# Fitting an antibody Fv to Mini-ribonuclease 3

This site on Mini-ribonuclease 3, from Bacillota, poses a mixed chemical problem. Phenylalanine, methionine and leucine side chains lie among acidic and basic ones, so a binder must cover greasy surface without burying charges that have no partner. Every structure and binding outcome here is computed, and none is measured.

Target: MHAKGKLDKRKVLLMDPIVLAFIGDAVYSLFVREKFALSSDFKSGKLSEMSASVVSAKAQARFVDEHPEIFTEEEGDVFRRARNAKKPSRAKHSTVSEYNKSTGFEAVLGYLYLTGDEERLDELLALADE

Starting Fv: VH: QVQLQESGPGLVKPSETLSLTCTVSGFSVSLHNLHWVRQAPGKGLEWLGVIYGRRRTYYNTPFTSRLTISVDTSKNQFSLKLSSVTAADTAVYYCARRAPLGGFHWGQGTLVTVSS VL: EIVLTQSPDFQSVTPKEKVTITCRASQSVSFNLHWYQQKPDQSPKLLIKHALLLQSGIPSRFSGSGSGTDFTLTINSLEAEDAATYYCQQSDERPPTFGQGTKLEIK

Computed backbone of the complex, before any changes:
Amino acid sequence: MHAKGKLDKRKVLLMDPIVLAFIGDAVYSLFVREKFALSSDFKSGKLSEMSASVVSAKAQARFVDEHPEIFTEEEGDVFRRARNAKKPSRAKHSTVSEYNKSTGFEAVLGYLYLTGDEERLDELLALADE
Amino acid sequence: QVQLQESGPGLVKPSETLSLTCTVSGFSVSLHNLHWVRQAPGKGLEWLGVIYGRRRTYYNTPFTSRLTISVDTSKNQFSLKLSSVTAADTAVYYCARRAPLGGFHWGQGTLVTVSS
Amino acid sequence: EIVLTQSPDFQSVTPKEKVTITCRASQSVSFNLHWYQQKPDQSPKLLIKHALLLQSGIPSRFSGSGSGTDFTLTINSLEAEDAATYYCQQSDERPPTFGQGTKLEIK
């Protein structure tokens, strides 16, 4: 995972939480795809299929529910803003609650990525991979 | 590396409380979760419950009235208490942690015999 | 609760044979199915995780396949040390559940 130059935390906290989640979705997907690609000889189609099962809103929501103490105060604020933000009504394969929680989780990842907190980002990604 | 070690009395009398400890290293008990699973001699594996963080527990339905799983963060230990035991509770008890991408990594297990 | 049914319950096998063990779930578990080997007086040992991924340190003669409801553990060219009981386990829903086990013995 690459830091993209350290952005000021206050500037990132003022970003639209849905945009933070947009970034975090890509960060998590990259992490999961890299993990599968490096641990197997499967072709990209199979890797994509396996990755989709891990990055799903259901899987992310379960992770959040199972780790009630995982977020710092700042991360918790980001999570709640994104979870509670108005979203398109396009959740296809998850409940609204699951979709909202996954958006919250992804926003935290996006926040950590944009602020360059690689150590903390890697810690959360490793726990979610469990 | 992650290591899990069960400990506790190997013999428990009927109607008493079975009490076990899982000592862990290589991860923080406050951030991770721990599962308890048992296996009666010659039988299959039976999931008992899990604790997430410090207080969130889920118990398998047959055990909801008798099982308590807890954590001691100062000792990096998880505990299991099973009350009102009978001979049917004789088993090897395992603590276990989820592996990356799923599955369990298991402790060595400890045999608990419930007998007069 | 998701029921996992393994087949066969028991199989007596000759070294160097190809062995397959199946696990069927009562509903889809996606790829959230794992395989363990357990020898007498030992804890279960993770062989295959996430249906398809060989755990580090496990011989390449072991492989997993399937997704959804139907899964297979394959041992290509069985060795004597592979005599053990094998379990599947799902992690898609709480409670996690295990198959009833498949015992392999050497003829």

Numbering is sequential along each chain. Binder residues are marked VH or VL, and unmarked residues belong to the target. Each mutant is built on the best design so far, the reference, and compared with it.

## The VH loops and the rim of the site

VH Y52K, G53L and L101N together give a mutant predicted to bind far more loosely than the reference. In CDR-H2, VH Tyr52 lies against Glu66 and hydrogen-bonds to it, while VH Gly53 grazes Glu69. In CDR-H3, VH Leu101 rests on Phe36 and pairs backbones with Asp129. The mutant has no reliable pose. Replacing two packing side chains with polar ones is a plausible cause, but the edits cannot be separated.

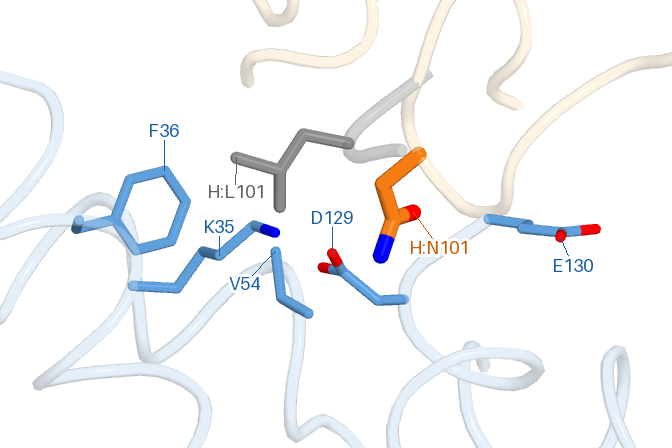
VH L101N laid onto the reference pose near Phe36 and Asp129, with the old side chain gray, the new one orange and target residues blue. Only one of the repeated predictions is pictured each time, with dashes for its possible hydrogen bonds; the text counts only contacts that most of the models share.

The mutant with VH R54N, VH P100H and VL S30Y is predicted to bind less tightly than the reference. VH His100 reaches Lys35 and hydrogen-bonds to Asp129, and VL Tyr30 meets Lys58, where their predecessors made only glancing contacts. However, VH Asn54 trades the arginine's salt bridge with Glu69 for contact with Pro68, a loss that may outweigh those gains.

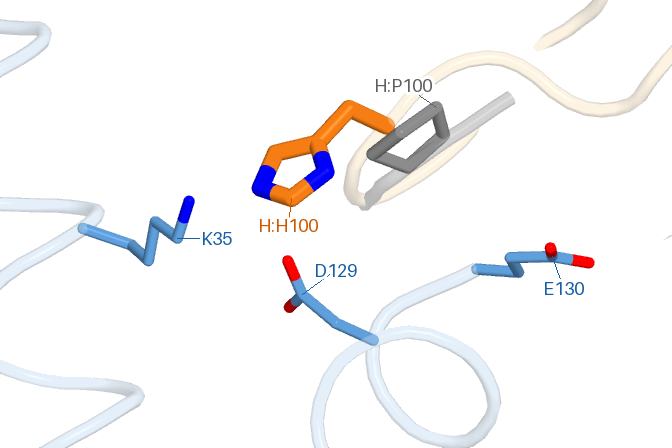
VH P100H with Lys35, Asp129 and Glu130.

Bearing VH L31K, the binder is expected to hold the target with about the same strength. The CDR-H1 leucine only brushes Ile70, Glu123 and their neighbours, whereas lysine forms a salt bridge with Glu123. That pairing may just repay the cost of shedding water, and the leucine stays.

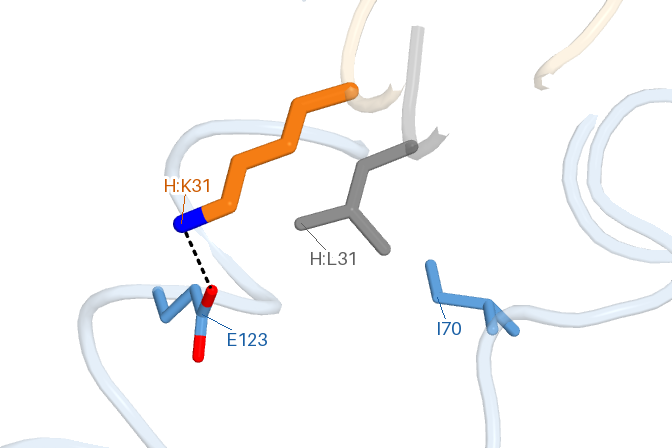
VH L31K with Ile70 and Glu123.

## The VL loops along the Met50 helix

The predicted affinity conferred by VL H50D trails that of the reference by a wide margin. VL His50, in CDR-L2, sits against Phe36, and with aspartate there the complex cannot be placed reliably. A carboxylate is presumably a poor substitute for a ring beside this aromatic surface.

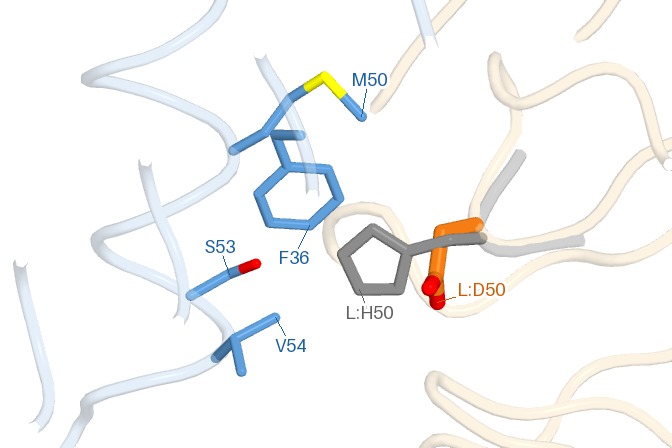
VL H50D with Phe36, Met50, Ser53 and Val54.

Under VL N32F, computed affinity rises. The CDR-L1 asparagine has no lasting contact, but phenylalanine reaches Ser53, and elsewhere VH Tyr52 picks up Pro68. The larger, nonpolar side chain probably fills a gap against the helix. This mutant becomes the reference.

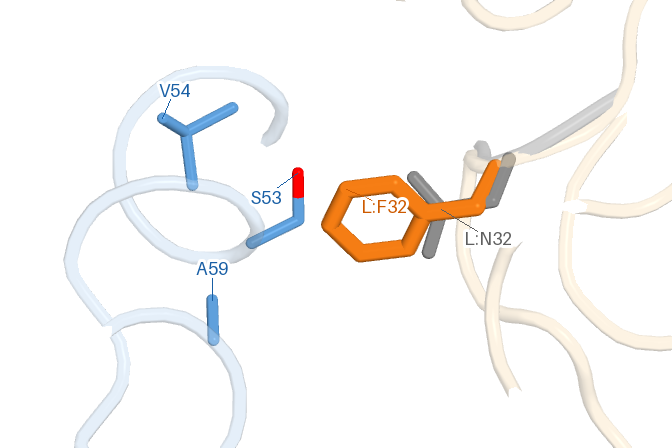
VL N32F with Ser53, Val54 and Ala59.

Modelled affinity after VH R97N with VL F31M and F32N stands far below that of the reference. These edits remove the VH Arg97 salt bridge to Glu130, the VL Phe31 ring on Glu49 and Met50, and the newly added ring on Ser53. No dependable pose emerges. Since the starting design docks with VL Asn32, that reversal alone is unlikely to explain the result.

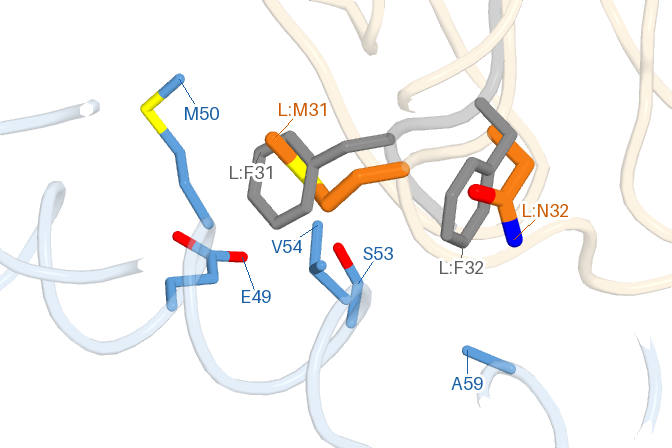
VL F31M and F32N with Glu49, Met50, Ser53 and Val54.

## The flanks at Phe42 and Leu127

VH R56K with VL L52V and E93R is predicted to give a much looser complex. In the reference, VH Arg56 hydrogen-bonds to the Asp65 backbone and leans on Pro68, VL Leu52 nestles among Phe42, Lys46 and Met50, and VL Glu93 skims Lys58 and Arg62. Without a trustworthy mutant pose, we can only suspect that valine falls short of its partners and that the new arginine is repelled by nearby positive charges.

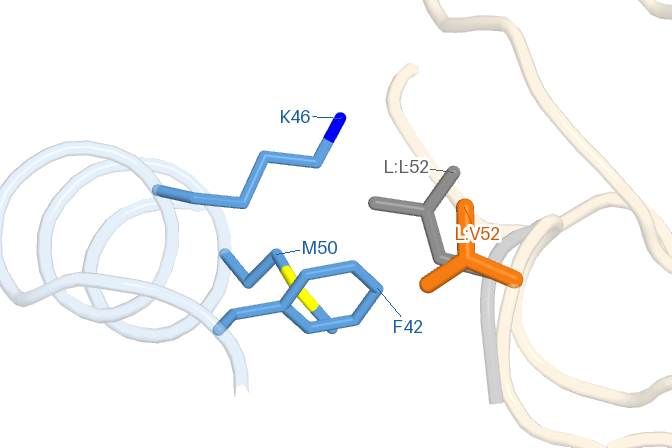
VL L52V with Phe42, Lys46 and Met50.

The mutant carrying VH L31F, VH H32Q and VL R94G is expected to bind far less tightly than the reference. Beforehand, VH Leu31 and VH His32 both lie on Leu127, the histidine hydrogen-bonds to Glu130, and VL Arg94 only grazes Arg62 and Glu66. The mutant's placement is uncertain, so contacts cannot tell us whether crowding in CDR-H1 or a floppier CDR-L3 is involved.

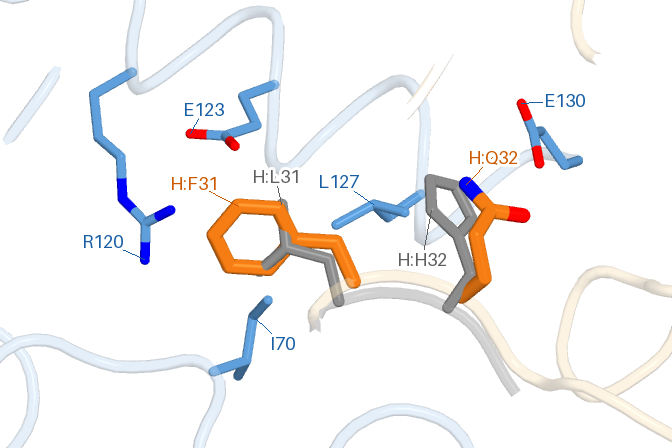
VH L31F and H32Q with Ile70, Glu123, Leu127 and Glu130.

## CDR-H3 and CDR-L2 around Phe36

Bearing VH L101K, the binder is predicted to bind much less strongly. Leucine's contacts with Phe36 and Asp129 disappear, and the lysine ends up near Arg62, a like charge. The pose appears to shift: VH Pro100 now meets Phe63 and Glu66, while VH Arg56 and VL His50 lose hydrogen bonds. The Phe36 surface seems to reject a charge here.

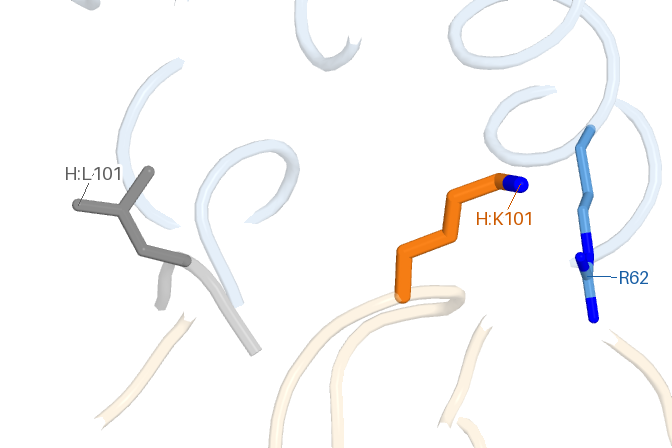
VH L101K near Arg62, with the old binder laid onto the new pose.

The computed affinity conferred by VH G53V, R56N and L101F exceeds that of the reference. VH Phe101 spreads across Lys35, Phe36 and Ser39, though it lacks leucine's backbone bond to Asp129. VH Val53 reaches Leu127, which glycine does not, and VH Asn56 keeps Pro68 while moving its hydrogen bond from the Asp65 backbone to that of Glu66. VL His50 also gains Met50, while VH Arg54 loses its salt bridge. Broader nonpolar packing is a likely reason for the gain, and all three edits carry forward.

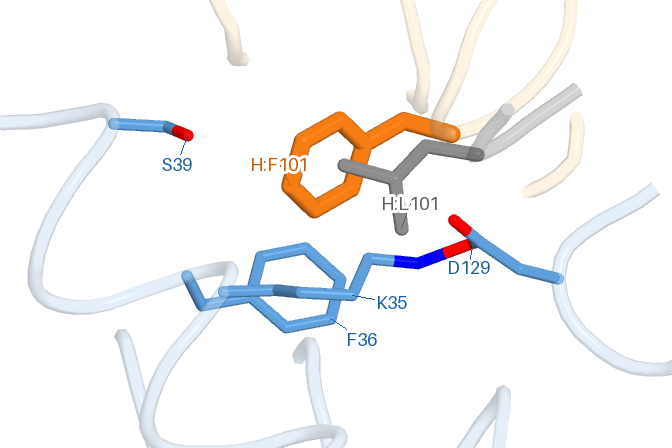
VH L101F with Lys35, Phe36, Ser39 and Asp129.

Under VH H32K, VH N33T and VL L53Y, predicted affinity falls. VH Lys32 replaces histidine's hydrogen bond to Glu130 with a salt bridge, and VH Thr33 turns a glancing contact with that acid into hydrogen bonds. VL Tyr53 keeps Phe36 and bonds to Ser39, but gives up leucine's hold on Phe42 and Met50. The added polar contacts may not repay their desolvation.

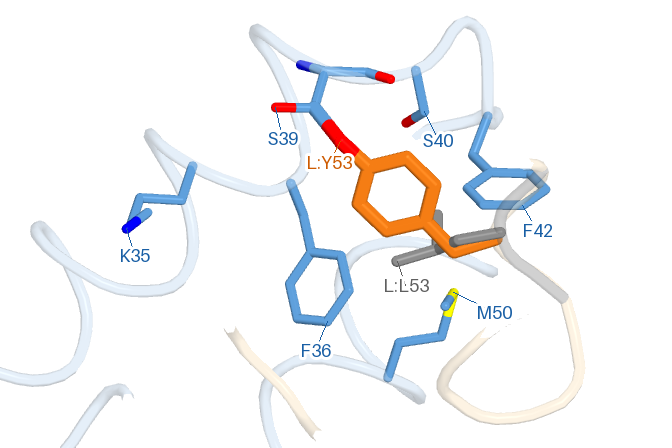
VL L53Y with Phe36, Ser39, Phe42 and Met50.

Modelled affinity after VH P100S, VH G102A and VL L53I stands above that of the reference. Neither CDR-H3 position has a steady contact beforehand. Now VH Ser100 hydrogen-bonds to Asp129, VH Ala102 brushes Asp129 and Glu130, and VH Phe101 pairs backbones with Asp129, perhaps because removing proline lets the loop settle. VL Ile53 lies on Phe36 and Ser39. Like tyrosine it leaves Phe42 and Met50, so that loss alone cannot readily explain the previous result. All three edits enter the reference.

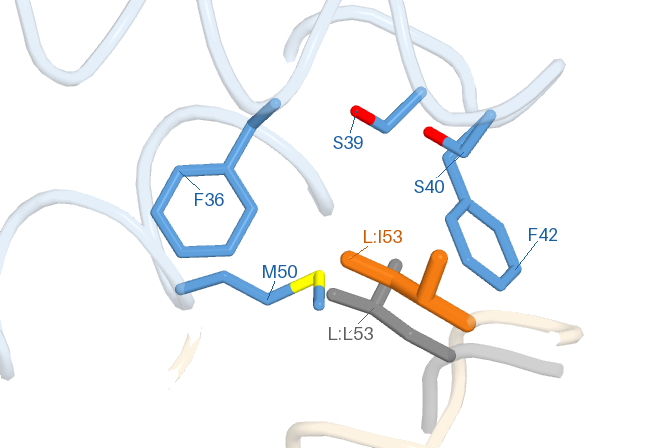
VL L53I with Phe36, Ser39, Phe42 and Met50.

## CDR-H2 and the stretch from Glu66 to Ile70

VH Y58R is predicted to loosen binding. The tyrosine has no persistent contact, and arginine only just reaches Glu66, while VL Arg94 stops packing against that residue. The two arginines may be competing for one acid.

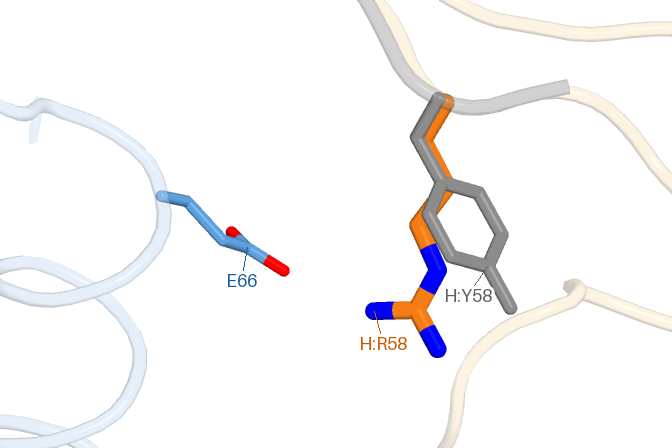
VH Y58R with Glu66.

The mutant with VH Y52T, VH A99N and VL F31K is computed to bind far less tightly than the reference. It lacks the VH Tyr52 ring on Glu66 and His67 and the VL Phe31 ring on Glu49 and Met50, whereas VH Ala99 only skirts Asp129 and Glu130. No credible pose results, possibly because both chains lose aromatic packing at once.

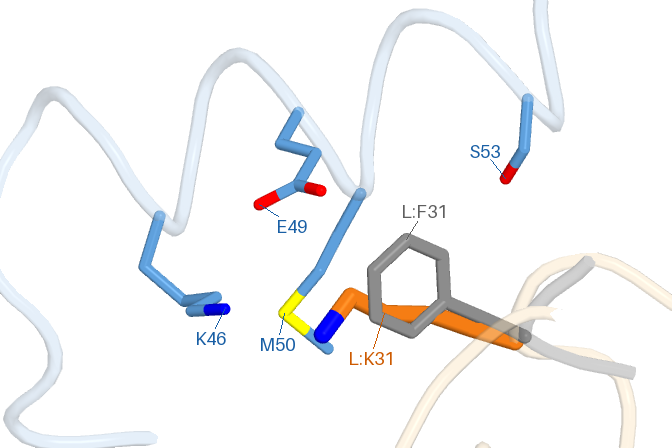
VL F31K laid onto the reference pose, with Lys46, Glu49, Met50 and Ser53.

Bearing VH R54K, the binder has essentially unchanged predicted strength. Lysine lies along Glu69 and Ile70 just as arginine does, suggesting that either long, basic side chain serves. The arginine is kept.

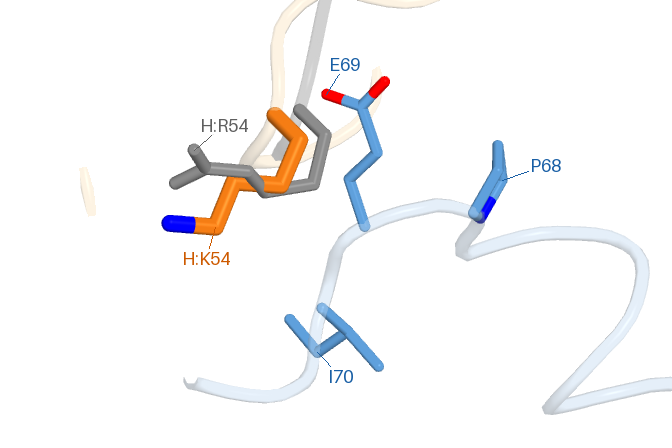
VH R54K with Pro68, Glu69 and Ile70.

The expected affinity with VH R55G roughly equals that of the reference. Neither residue engages the target steadily, which probably explains the indifference, and the edit is not kept.

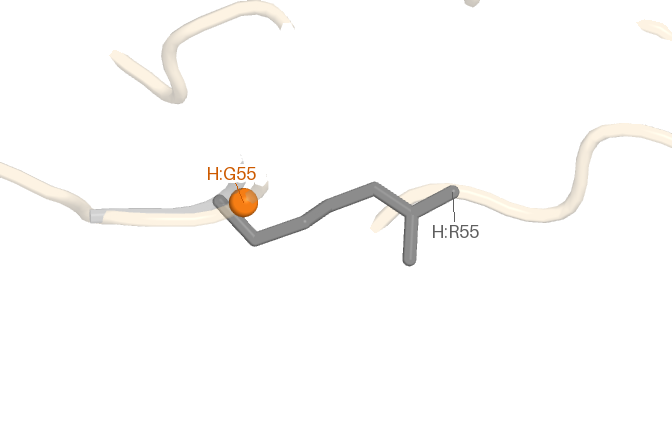
VH R55G, with no target residue close enough to draw.

## The whole interface

The best design carries VH G53V, R56N, P100S, L101F and G102A with VL N32F and L53I. It is predicted to bind far better than the starting Fv, through a confidently modelled interface.

Final Fv: VH: QVQLQESGPGLVKPSETLSLTCTVSGFSVSLHNLHWVRQAPGKGLEWLGVIYVRRNTYYNTPFTSRLTISVDTSKNQFSLKLSSVTAADTAVYYCARRASFAGFHWGQGTLVTVSS VL: EIVLTQSPDFQSVTPKEKVTITCRASQSVSFFLHWYQQKPDQSPKLLIKHALILQSGIPSRFSGSGSGTDFTLTINSLEAEDAATYYCQQSDERPPTFGQGTKLEIK

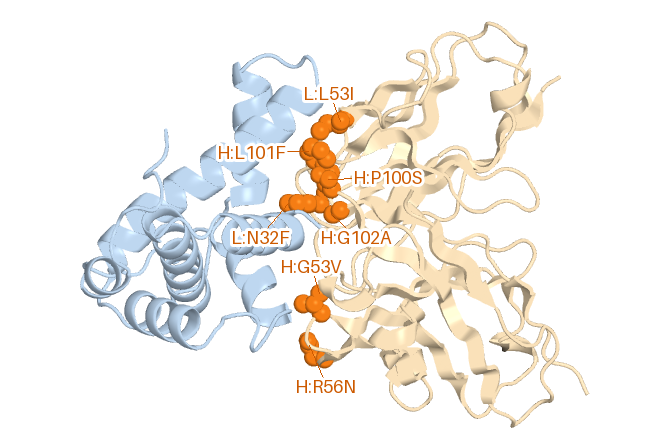
The final complex, with the target pale blue, the binder pale orange and side chains that differ from the start as orange spheres.

The predictions favor rings and nonpolar side chains over Phe36, Phe42 and the Met50 helix: phenylalanine at VH 101, VL 31 and VL 32, histidine at VL 50, and aliphatic residues at VL 52 and VL 53. Among the gains, only that from VL Phe32 is isolated by a single edit.

On the acidic side, they favor packing combined with well-placed hydrogen bonds. VH Tyr52 and VH Asn56 engage Glu66, VH Val53 covers Leu127, VH Ser100 bonds to Asp129, and VH His32 bonds to Glu130. VL Asp92 and VL Arg94 add salt bridges to Arg62 and Glu66, respectively. There is some freedom at VH 31, VH 54 and VH 55.

They disfavor charges facing Phe36, an extra arginine beside Glu66, and combinations that strip away the contacting rings. A new salt bridge is not by itself a reason to expect tighter binding.